Tuning a nanobody against a Stenotrophomonas DUF3757 protein

The starting design is a 114-residue nanobody that sits against the strands and adjoining loops of a DUF3757 domain-containing protein from Stenotrophomonas. It makes contact through CDR1, CDR2 and nearby framework residues. All structures and outcomes here are model predictions, and none comes from an experiment.

Target sequence: MKYVHGLLLLCLSTGVAGTAAAQEEHCPSPGSIRALPHGLYLVDDPGSPRWLGIAQGGVGGAVTGFASGIVRPHADDETIGFLHGCSYHLQRGEILLKHEDGNDLVALKNLPAWERKKGLFGIVYHECTGPAQVCRFSR

Starting nanobody: QVQLVESGGGLVQAEGSLRLSCLVSGDISNILNVGWYRQAPGKQREFVARIHLNGLINYADSVRGRFTISKDNSKKTLYLQMGSLQPEDTAVYYCRLSLFESYWGQGTQVTVSS

Predicted structure:
Amino acid sequence: MKYVHGLLLLCLSTGVAGTAAAQEEHCPSPGSIRALPHGLYLVDDPGSPRWLGIAQGGVGGAVTGFASGIVRPHADDETIGFLHGCSYHLQRGEILLKHEDGNDLVALKNLPAWERKKGLFGIVYHECTGPAQVCRFSR
Amino acid sequence: QVQLVESGGGLVQAEGSLRLSCLVSGDISNILNVGWYRQAPGKQREFVARIHLNGLINYADSVRGRFTISKDNSKKTLYLQMGSLQPEDTAVYYCRLSLFESYWGQGTQVTVSS
């Protein structure tokens, strides 16, 4: 019977799950975002980091989908960078959600999901446009 | 240190066009976005348009379809092409650059006459 292997994996996963869950994160799913009064957008799920965005000047409405995760590279290592945020489409415009720790330094995970791009004023960044759950990074 | 210098304001007739410029200088490696705000006499400052690091653009509903935000990466210059101008567009227009904190230009006056 292979349930002993399953039980061991489950127990090891449970015993180590807290450590692994605390180390690796991903962009919040669009469904986890609550639109609050005054243009606030909040992710506040139990056991997960908080994310916050503020819509101004006619930007707003319901969250309609994930747009991208954005990390700005550290000069010495293209797989390490500053977490810029995760962006989402709204009925009117787009919103950038910032992690509660701000522009903290992270390592990119699931590297094939990230693409190096050149953006505003020639600043280089990494972008993940796949579903939010594949745009992964760790502290 | 970051500096923002707006130019291109002036007096224009209704239905006219005007192009604003904002020259950005200093260390902007941590930029989040750059955009335009405006403040009419007796009103609160309001958002007009913004470009994010990743190229996403937002417009206020009142200007969508009439104004176009753009940039020149090599010149580190932000533009606002304003078309179909109406007297209600009369305001001081400010360039705003967001890093960890906001930086504002001095503003440039736009006056639309009937």
């Amino acid at each position: 019977m292979k349930y002993v292997h399953g039980l061991l994996l489950l127990c090891l996963s449970t015993g180590v799950a807290g450590t692994a869950a605390a180390q690796e994160e991903h962009c919040p799913s669009p469904g986890s975002i609550r639109a609050l009064p005054h243009g606030l957008y909040l992710v506040d799920d139990p056991g997960s980091p908080r994310w916050l965005g503020i819509a101004q000047g006619g930007v707003g409405g319901a969250v309609t989908g994930f747009a991208s995760g954005i990390v700005r590279p550290h000069a010495d290592d293209e797989t390490i960078g500053f977490l810029h945020g995760c962006s989402y489409h709204l009925q009117r415009g787009e919103i950038l959600l910032k992690h509660e720790d701000g522009n903290d330094l992270v390592a990119l995970k699931n590297l094939p999901a990230w693409e190096r791009k050149k953006g505003l004023f020639g600043i280089v960044y990494h972008e993940c446009t796949g579903p939010a759950q594949v745009c992964r990074f760790s502290r | 240190q970051v500096q923002l210098v707006e130019s291109g304001g002036g007096l224009v007739q209704a239905e006219g066009s005007l192009r604003l410029s904002c020259l950005v200088s200093g260390d902007i490696s941590n930029i989040l976005n750059v955009g335009w705000y405006r403040q009419a006499p007796g009103k609160q400052r309001e958002f007009v348009a913004r470009i994010h690091l990743n190229g996403l653009i937002n417009y206020a509903d009142s200007v969508r379809g009439r104004f176009t935000i753009s940039k020149d990466n090599s010149k580190k210059t932000l533009y606002l092409q304003m078309g179909s101008l109406q007297p209600e567009d009369t305001a001081v227009y400010y360039c705003r650059l967001s890093l960890f904190e906001s930086y504002w230009g001095q503003g440039t006056q736009v006056t639309v006459s009937s």

Numbering runs sequentially along each chain and follows no antibody scheme. The target's L120 and F121 nestle among binder residues including V24, I28, I31 and V34. Binder L53 lies against target H84, I123 and Y125, while binder N30 and N58 hydrogen-bond to target R72 and E94, respectively. Each mutant is made from the best design so far, the incumbent, and compared with it. Edits always refer to the binder.

The first mutant is I28L, in CDR1, where the isoleucine touches target F121 and I123. Computed binding is about the same, so the starting design stays. Leucine keeps the F121 contact but loses I123, and binder K71 comes away from target L120. The exact branching of this side chain seems to matter little.

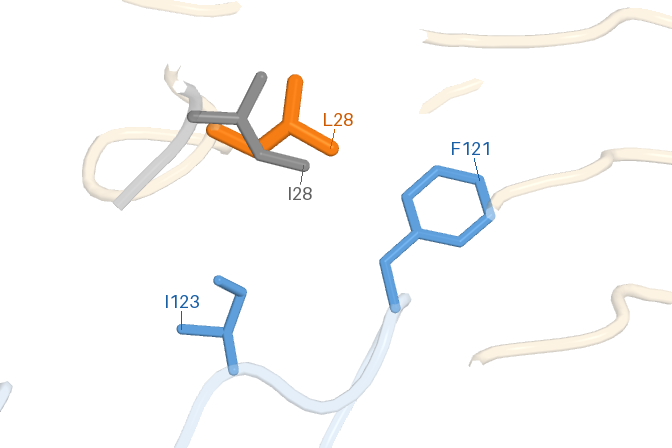
I28L beside target F121 and I123, with the old side chain in gray, the new one in orange and target residues in blue. Dashes in these pictures mark polar contacts in a single prediction; only those that persist from model to model count as bonds in the text.

Next, N33L comes together with L53W. Binder N33 only grazes target L120, whereas L53 shares a backbone hydrogen bond with it and rests its side chain on target H84, I123 and Y125. Computed binding goes down sharply, and both edits are dropped. The mutant cannot be reliably placed on the target, so there are no new contacts to read. Tryptophan may be too bulky for the leucine's space, but the two edits cannot be separated.

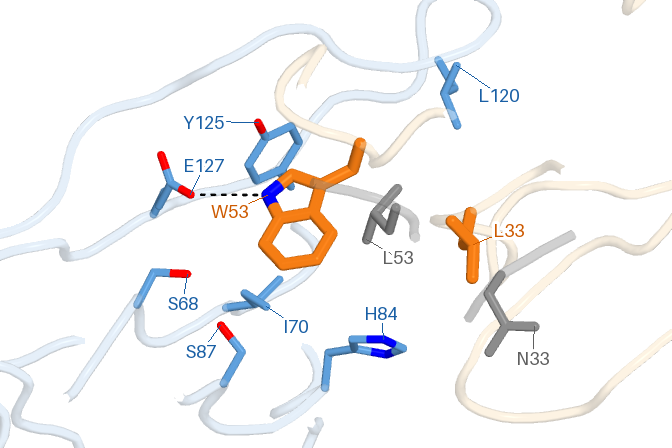
L53W and N33L, with target residues including I70, H84, L120 and Y125.

I31Q changes a CDR1 isoleucine that lies against target L120, F121 and I123. Computed binding goes down, and isoleucine stays. Glutamine manages only a faint contact with I123, probably because its polar amide is a poor partner for this greasy patch.

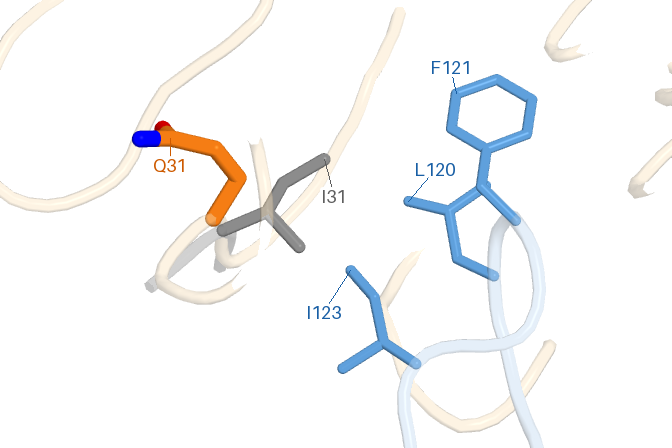
I31Q next to target L120, F121 and I123.

L53K returns to the CDR2 leucine that sits on target H84, I123 and Y125, this time as a single edit. It sends computed binding far down and is discarded. Again no dependable bound arrangement emerges. The likely problem is the cost of burying a charge against aliphatic and aromatic side chains. Together with the tryptophan mutant, this suggests a site suited to a medium-sized hydrophobic residue.

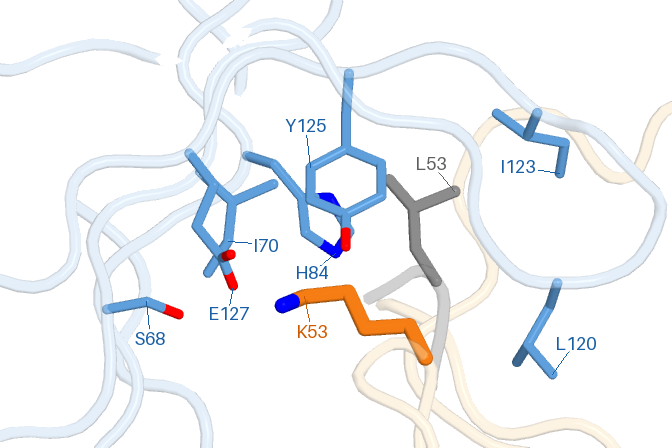
L53K among target residues including I70, H84, I123 and Y125.

Another mutant combines V34I and L56Y. The valine, in CDR1, contacts target L120 and F121, and the leucine, in CDR2, leans on target E94. Computed binding goes up, making this the new incumbent. Both replacements keep the same partners. Isoleucine's extra carbon may fill the space around L120 and F121 more fully, and tyrosine may offer E94 a broader face, but neither edit can be credited alone.

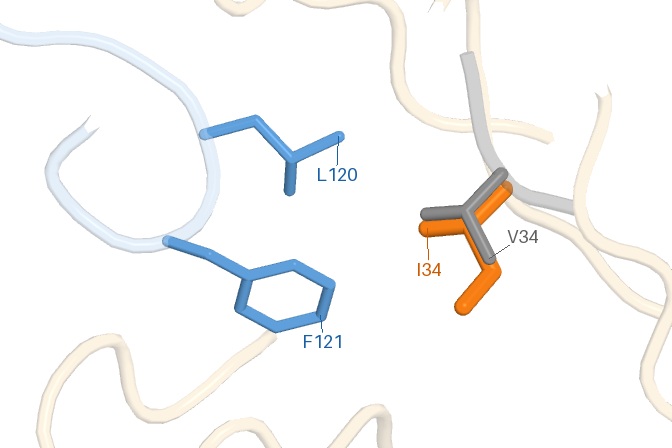
V34I with target L120 and F121.

R50L and G55E both fall in CDR2. The arginine hydrogen-bonds to the backbone of target Q56, and the glycine has no consistent partner. With the pair in place computed binding goes up, and both are carried forward. Binder L50 only brushes target V59, but E55 now reaches target G119, and binder L32 gains a contact with target K98. The added contact area may outweigh the lost hydrogen bond, although it is unclear which edit is responsible.

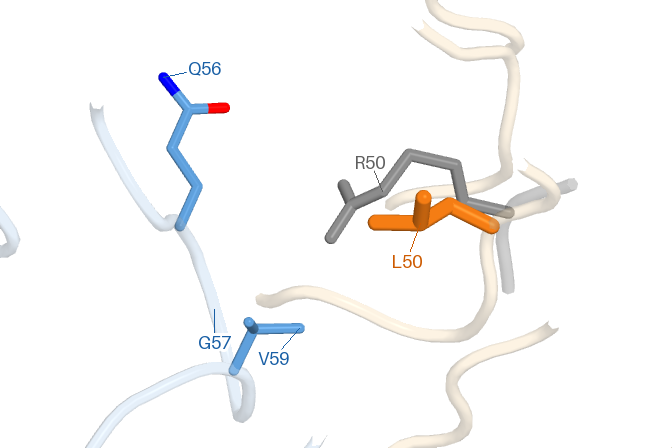
R50L near target Q56, G57 and V59.

Then come L32E and I51H, replacing a leucine that touches target K98 and an isoleucine that touches target L120. Computed binding holds level, and the incumbent stands. The glutamate forms a salt bridge with K98 and contacts target H84, while the histidine stays against L120. Binder E55 adds a hydrogen bond to the L120 backbone, and binder K71 meets target F121. The new polar interactions may do no more than repay the cost of pulling those groups out of water.

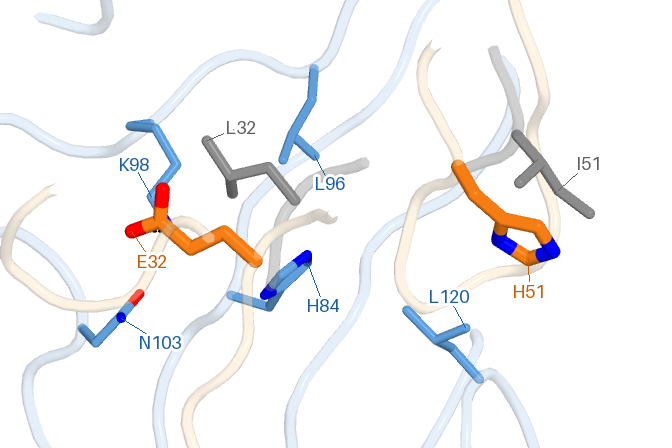
L32E and I51H, with target residues including H84, K98 and L120.

N30E puts an acid in place of the CDR1 asparagine that hydrogen-bonds to target R72. There is no real change in computed binding, and the edit is not kept. Glutamate lies against R72 and hydrogen-bonds to target N103 instead. Meanwhile binder L32 loses target K98, and binder N54 loses target Y125. This looks like an even trade, and the nearby opposite charges do not produce a salt bridge.

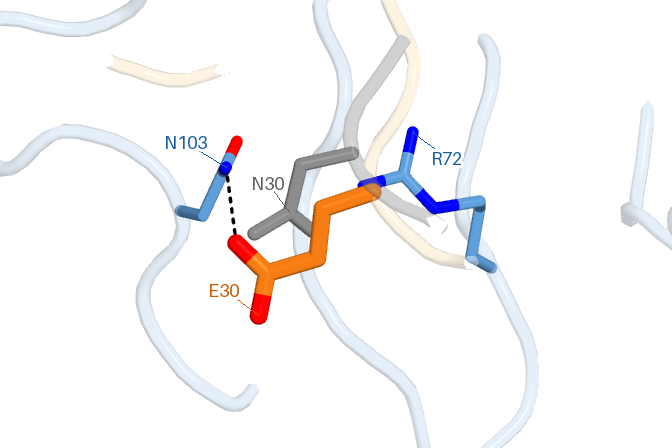
N30E alongside target R72 and N103.

N58S shortens a CDR2 residue that, in the incumbent, rests against target V59. Here computed binding goes down, so asparagine remains. Serine hardly reaches V59, and a new contact between binder F100 and target N103 does not make up the difference. The position may need a longer side chain to span the gap to the target.

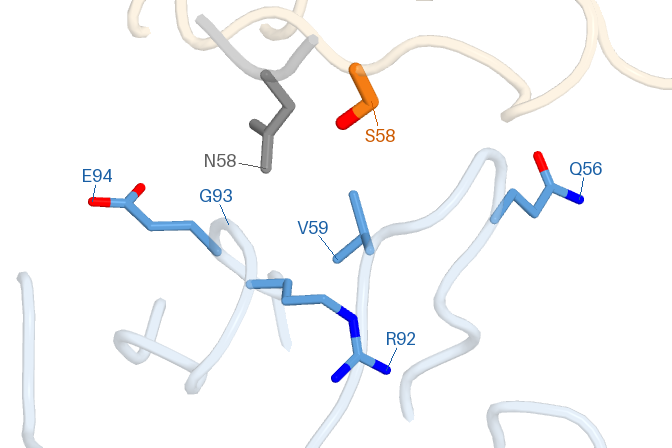
N58S with target residues including Q56, V59 and E94.

S29T is paired with Y56F. Binder S29 uses its backbone to hydrogen-bond to target R72, and Y56 covers target G93 and E94. Computed binding stays about where it was, and neither edit is adopted. Threonine loses the hydrogen bond and only skims target R72 and I123, while phenylalanine keeps the E94 contact. Neither that bond nor the tyrosine hydroxyl appears essential.

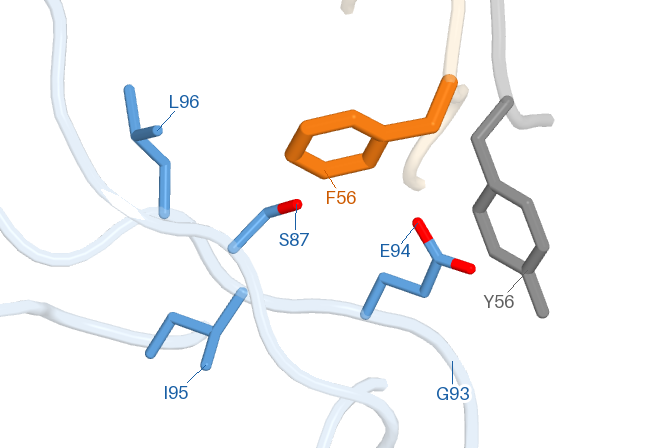
Y56F near target residues including G93, E94 and L96.

The next mutant carries L32F and L50R, the latter restoring the original arginine. In the incumbent, L32 contacts target K98 and L50 just brushes target V59. The pair leaves computed binding essentially unchanged, and both leucines stay. Phenylalanine spans target H84 and K98, arginine grazes target Q56 without its earlier hydrogen bond, and binder F100 meets target N103. This hints that G55E mattered more than R50L in their joint gain, though F32 could be masking a cost of the arginine.

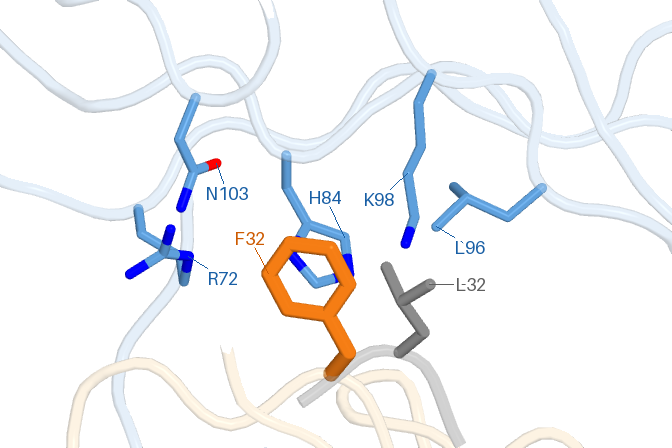
L32F among target residues including R72, H84 and K98.

N54T alters the CDR2 asparagine that lies against target I70 and Y125 and hydrogen-bonds to target E94. Up goes computed binding, and the mutant becomes the incumbent. Threonine keeps I70 and Y125 while giving up the hydrogen bond. Its compact, branched side chain carries a methyl group, which probably suits these largely nonpolar neighbors better than an amide does.

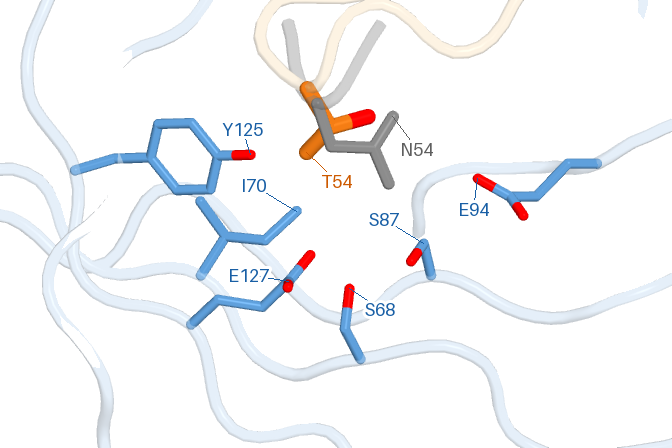
N54T with target residues including I70, E94 and Y125.

Close by, H52T replaces a histidine that makes only glancing contact with target E94 and L120. Computed binding goes up, and the edit is kept. Threonine settles against target Q56, and the surroundings shift: binder N33 hydrogen-bonds to Q56, binder L50 meets target G57, and binder I51 contacts target L120. In exchange, binder N30 lets go of target R72, and binder I31 loses target F121. The smaller residue may let CDR2 sit closer to Q56 and G57, at some expense to CDR1.

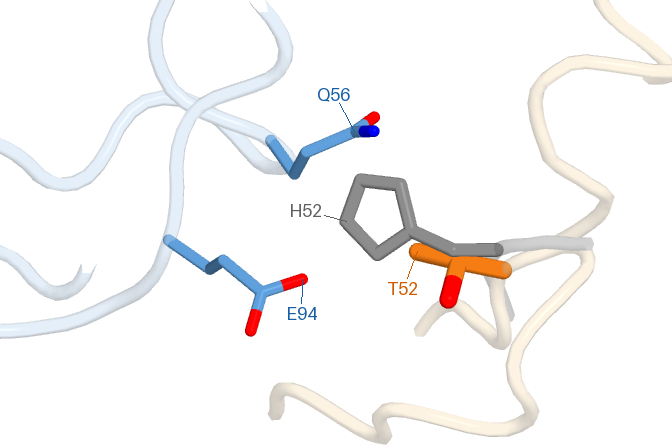
H52T beside target Q56 and E94.

T54N puts asparagine back in this new setting, where the threonine touches target I70 and Y125. The reversal takes computed binding down, so threonine stays. Asparagine still touches both residues, but the contacts that binder N33, L50 and I51 had just gained disappear. Others appear, from binder Y37 to target Q56, binder N58 to target V59, and binder N73 to the backbone of target G119. Threonine is thus favored with either histidine or threonine at binder position 52, which supports the idea that it fits this patch better.

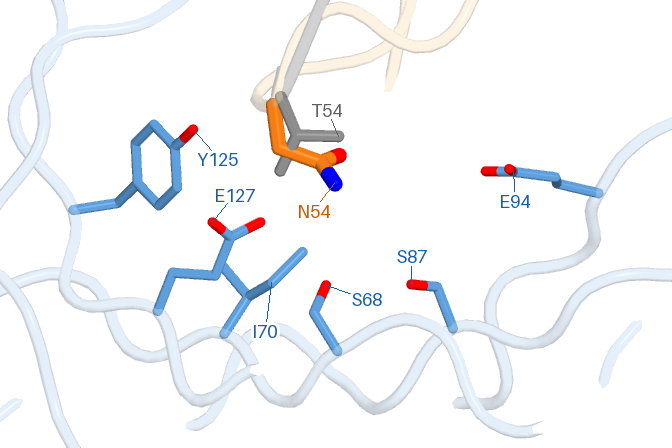
T54N with target residues including I70, E94 and Y125.

Y56F now comes with N58E. The tyrosine lies over target G93 and E94, and the asparagine at this stage hydrogen-bonds to the backbone of target Q56. Computed binding hardly moves, and the incumbent remains. Phenylalanine keeps both partners, glutamate hydrogen-bonds to the backbone of G93 instead, and binder L32 loses target K98. Unlike serine, glutamate may be long enough to find a substitute contact.

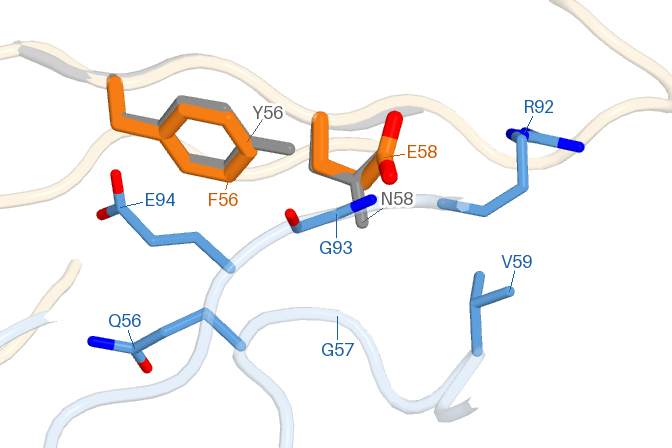
N58E and Y56F, with target residues including Q56, G93 and E94.

On its own, Y56F removes just the hydroxyl from the ring that covers target G93 and E94. Computed binding comes out about even, so tyrosine is retained. The ring holds both contacts. Elsewhere binder N30 regains target R72, while binder L32 and T52 lose target K98 and Q56, respectively. Whatever this position contributes probably comes from the ring.

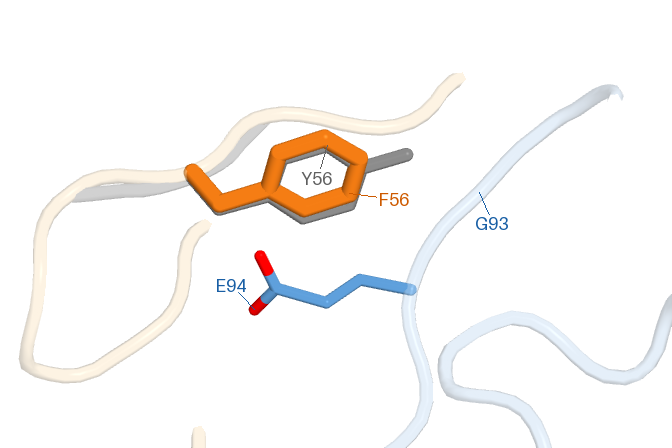
Y56F against target G93 and E94.

F100I is in CDR3, where the phenylalanine only just reaches target N103. It makes no appreciable difference to computed binding and is left out. Isoleucine has no lasting contact with the target, consistent with a position at the fringe of the interface.

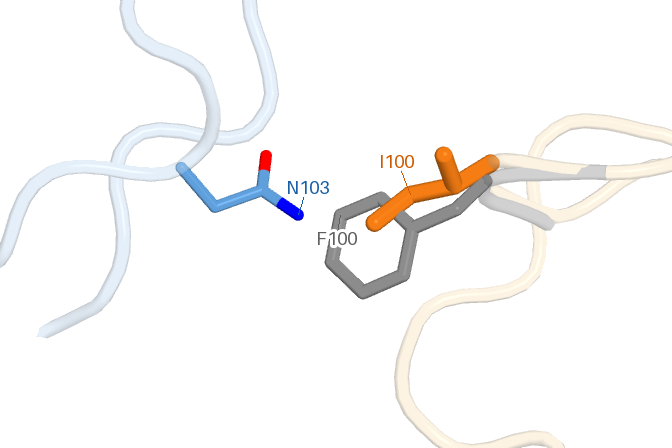
F100I near target N103.

The best design overall is the incumbent established by H52T, carrying V34I, R50L, H52T, N54T, G55E and L56Y. Its computed binding is far above that of the starting design. Its interface is predicted with confidence and also includes a salt bridge from binder framework residue D61 to target R92.

Final nanobody: QVQLVESGGGLVQAEGSLRLSCLVSGDISNILNIGWYRQAPGKQREFVALITLTEYINYADSVRGRFTISKDNSKKTLYLQMGSLQPEDTAVYYCRLSLFESYWGQGTQVTVSS

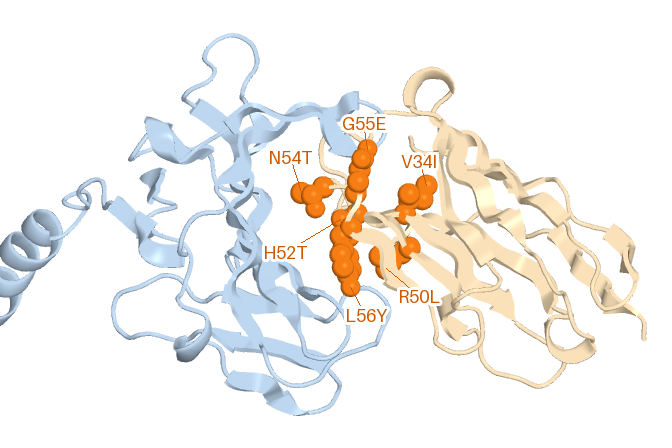
The whole final complex, with the target in pale blue, the binder in pale orange and the side chains that differ from the start as orange spheres.

For this target, the predictions favor a hydrophobic cradle around its L120 and F121. Binder I31 and I34 supply aliphatic side chains there, supported by V24, I28, I51 and the framework residues K71, N73 and K76. They also favor leucine at binder position 53, lying against target H84, I123 and Y125 and pairing its backbone with target L120. Threonine is preferred on both sides of it, with binder T52 facing target Q56 and binder T54 facing target I70 and Y125. Those are the gains traced to single edits. Binder I34, E55 and an aromatic ring at 56 are worth keeping, although each arrived as part of a pair.

The predictions argue against a polar residue such as glutamine at binder position 31, lysine and probably a very bulky ring at 53, a return to histidine at 52 or asparagine at 54, and a side chain as short as serine at 58. Binder positions 28, 29, 30, 32, 51 and 100 tolerate the replacements tried. Across these mutants, computed binding appears to respond more to a close fit in CDR2 and around the target's hydrophobic patch than to extra hydrogen bonds or salt bridges.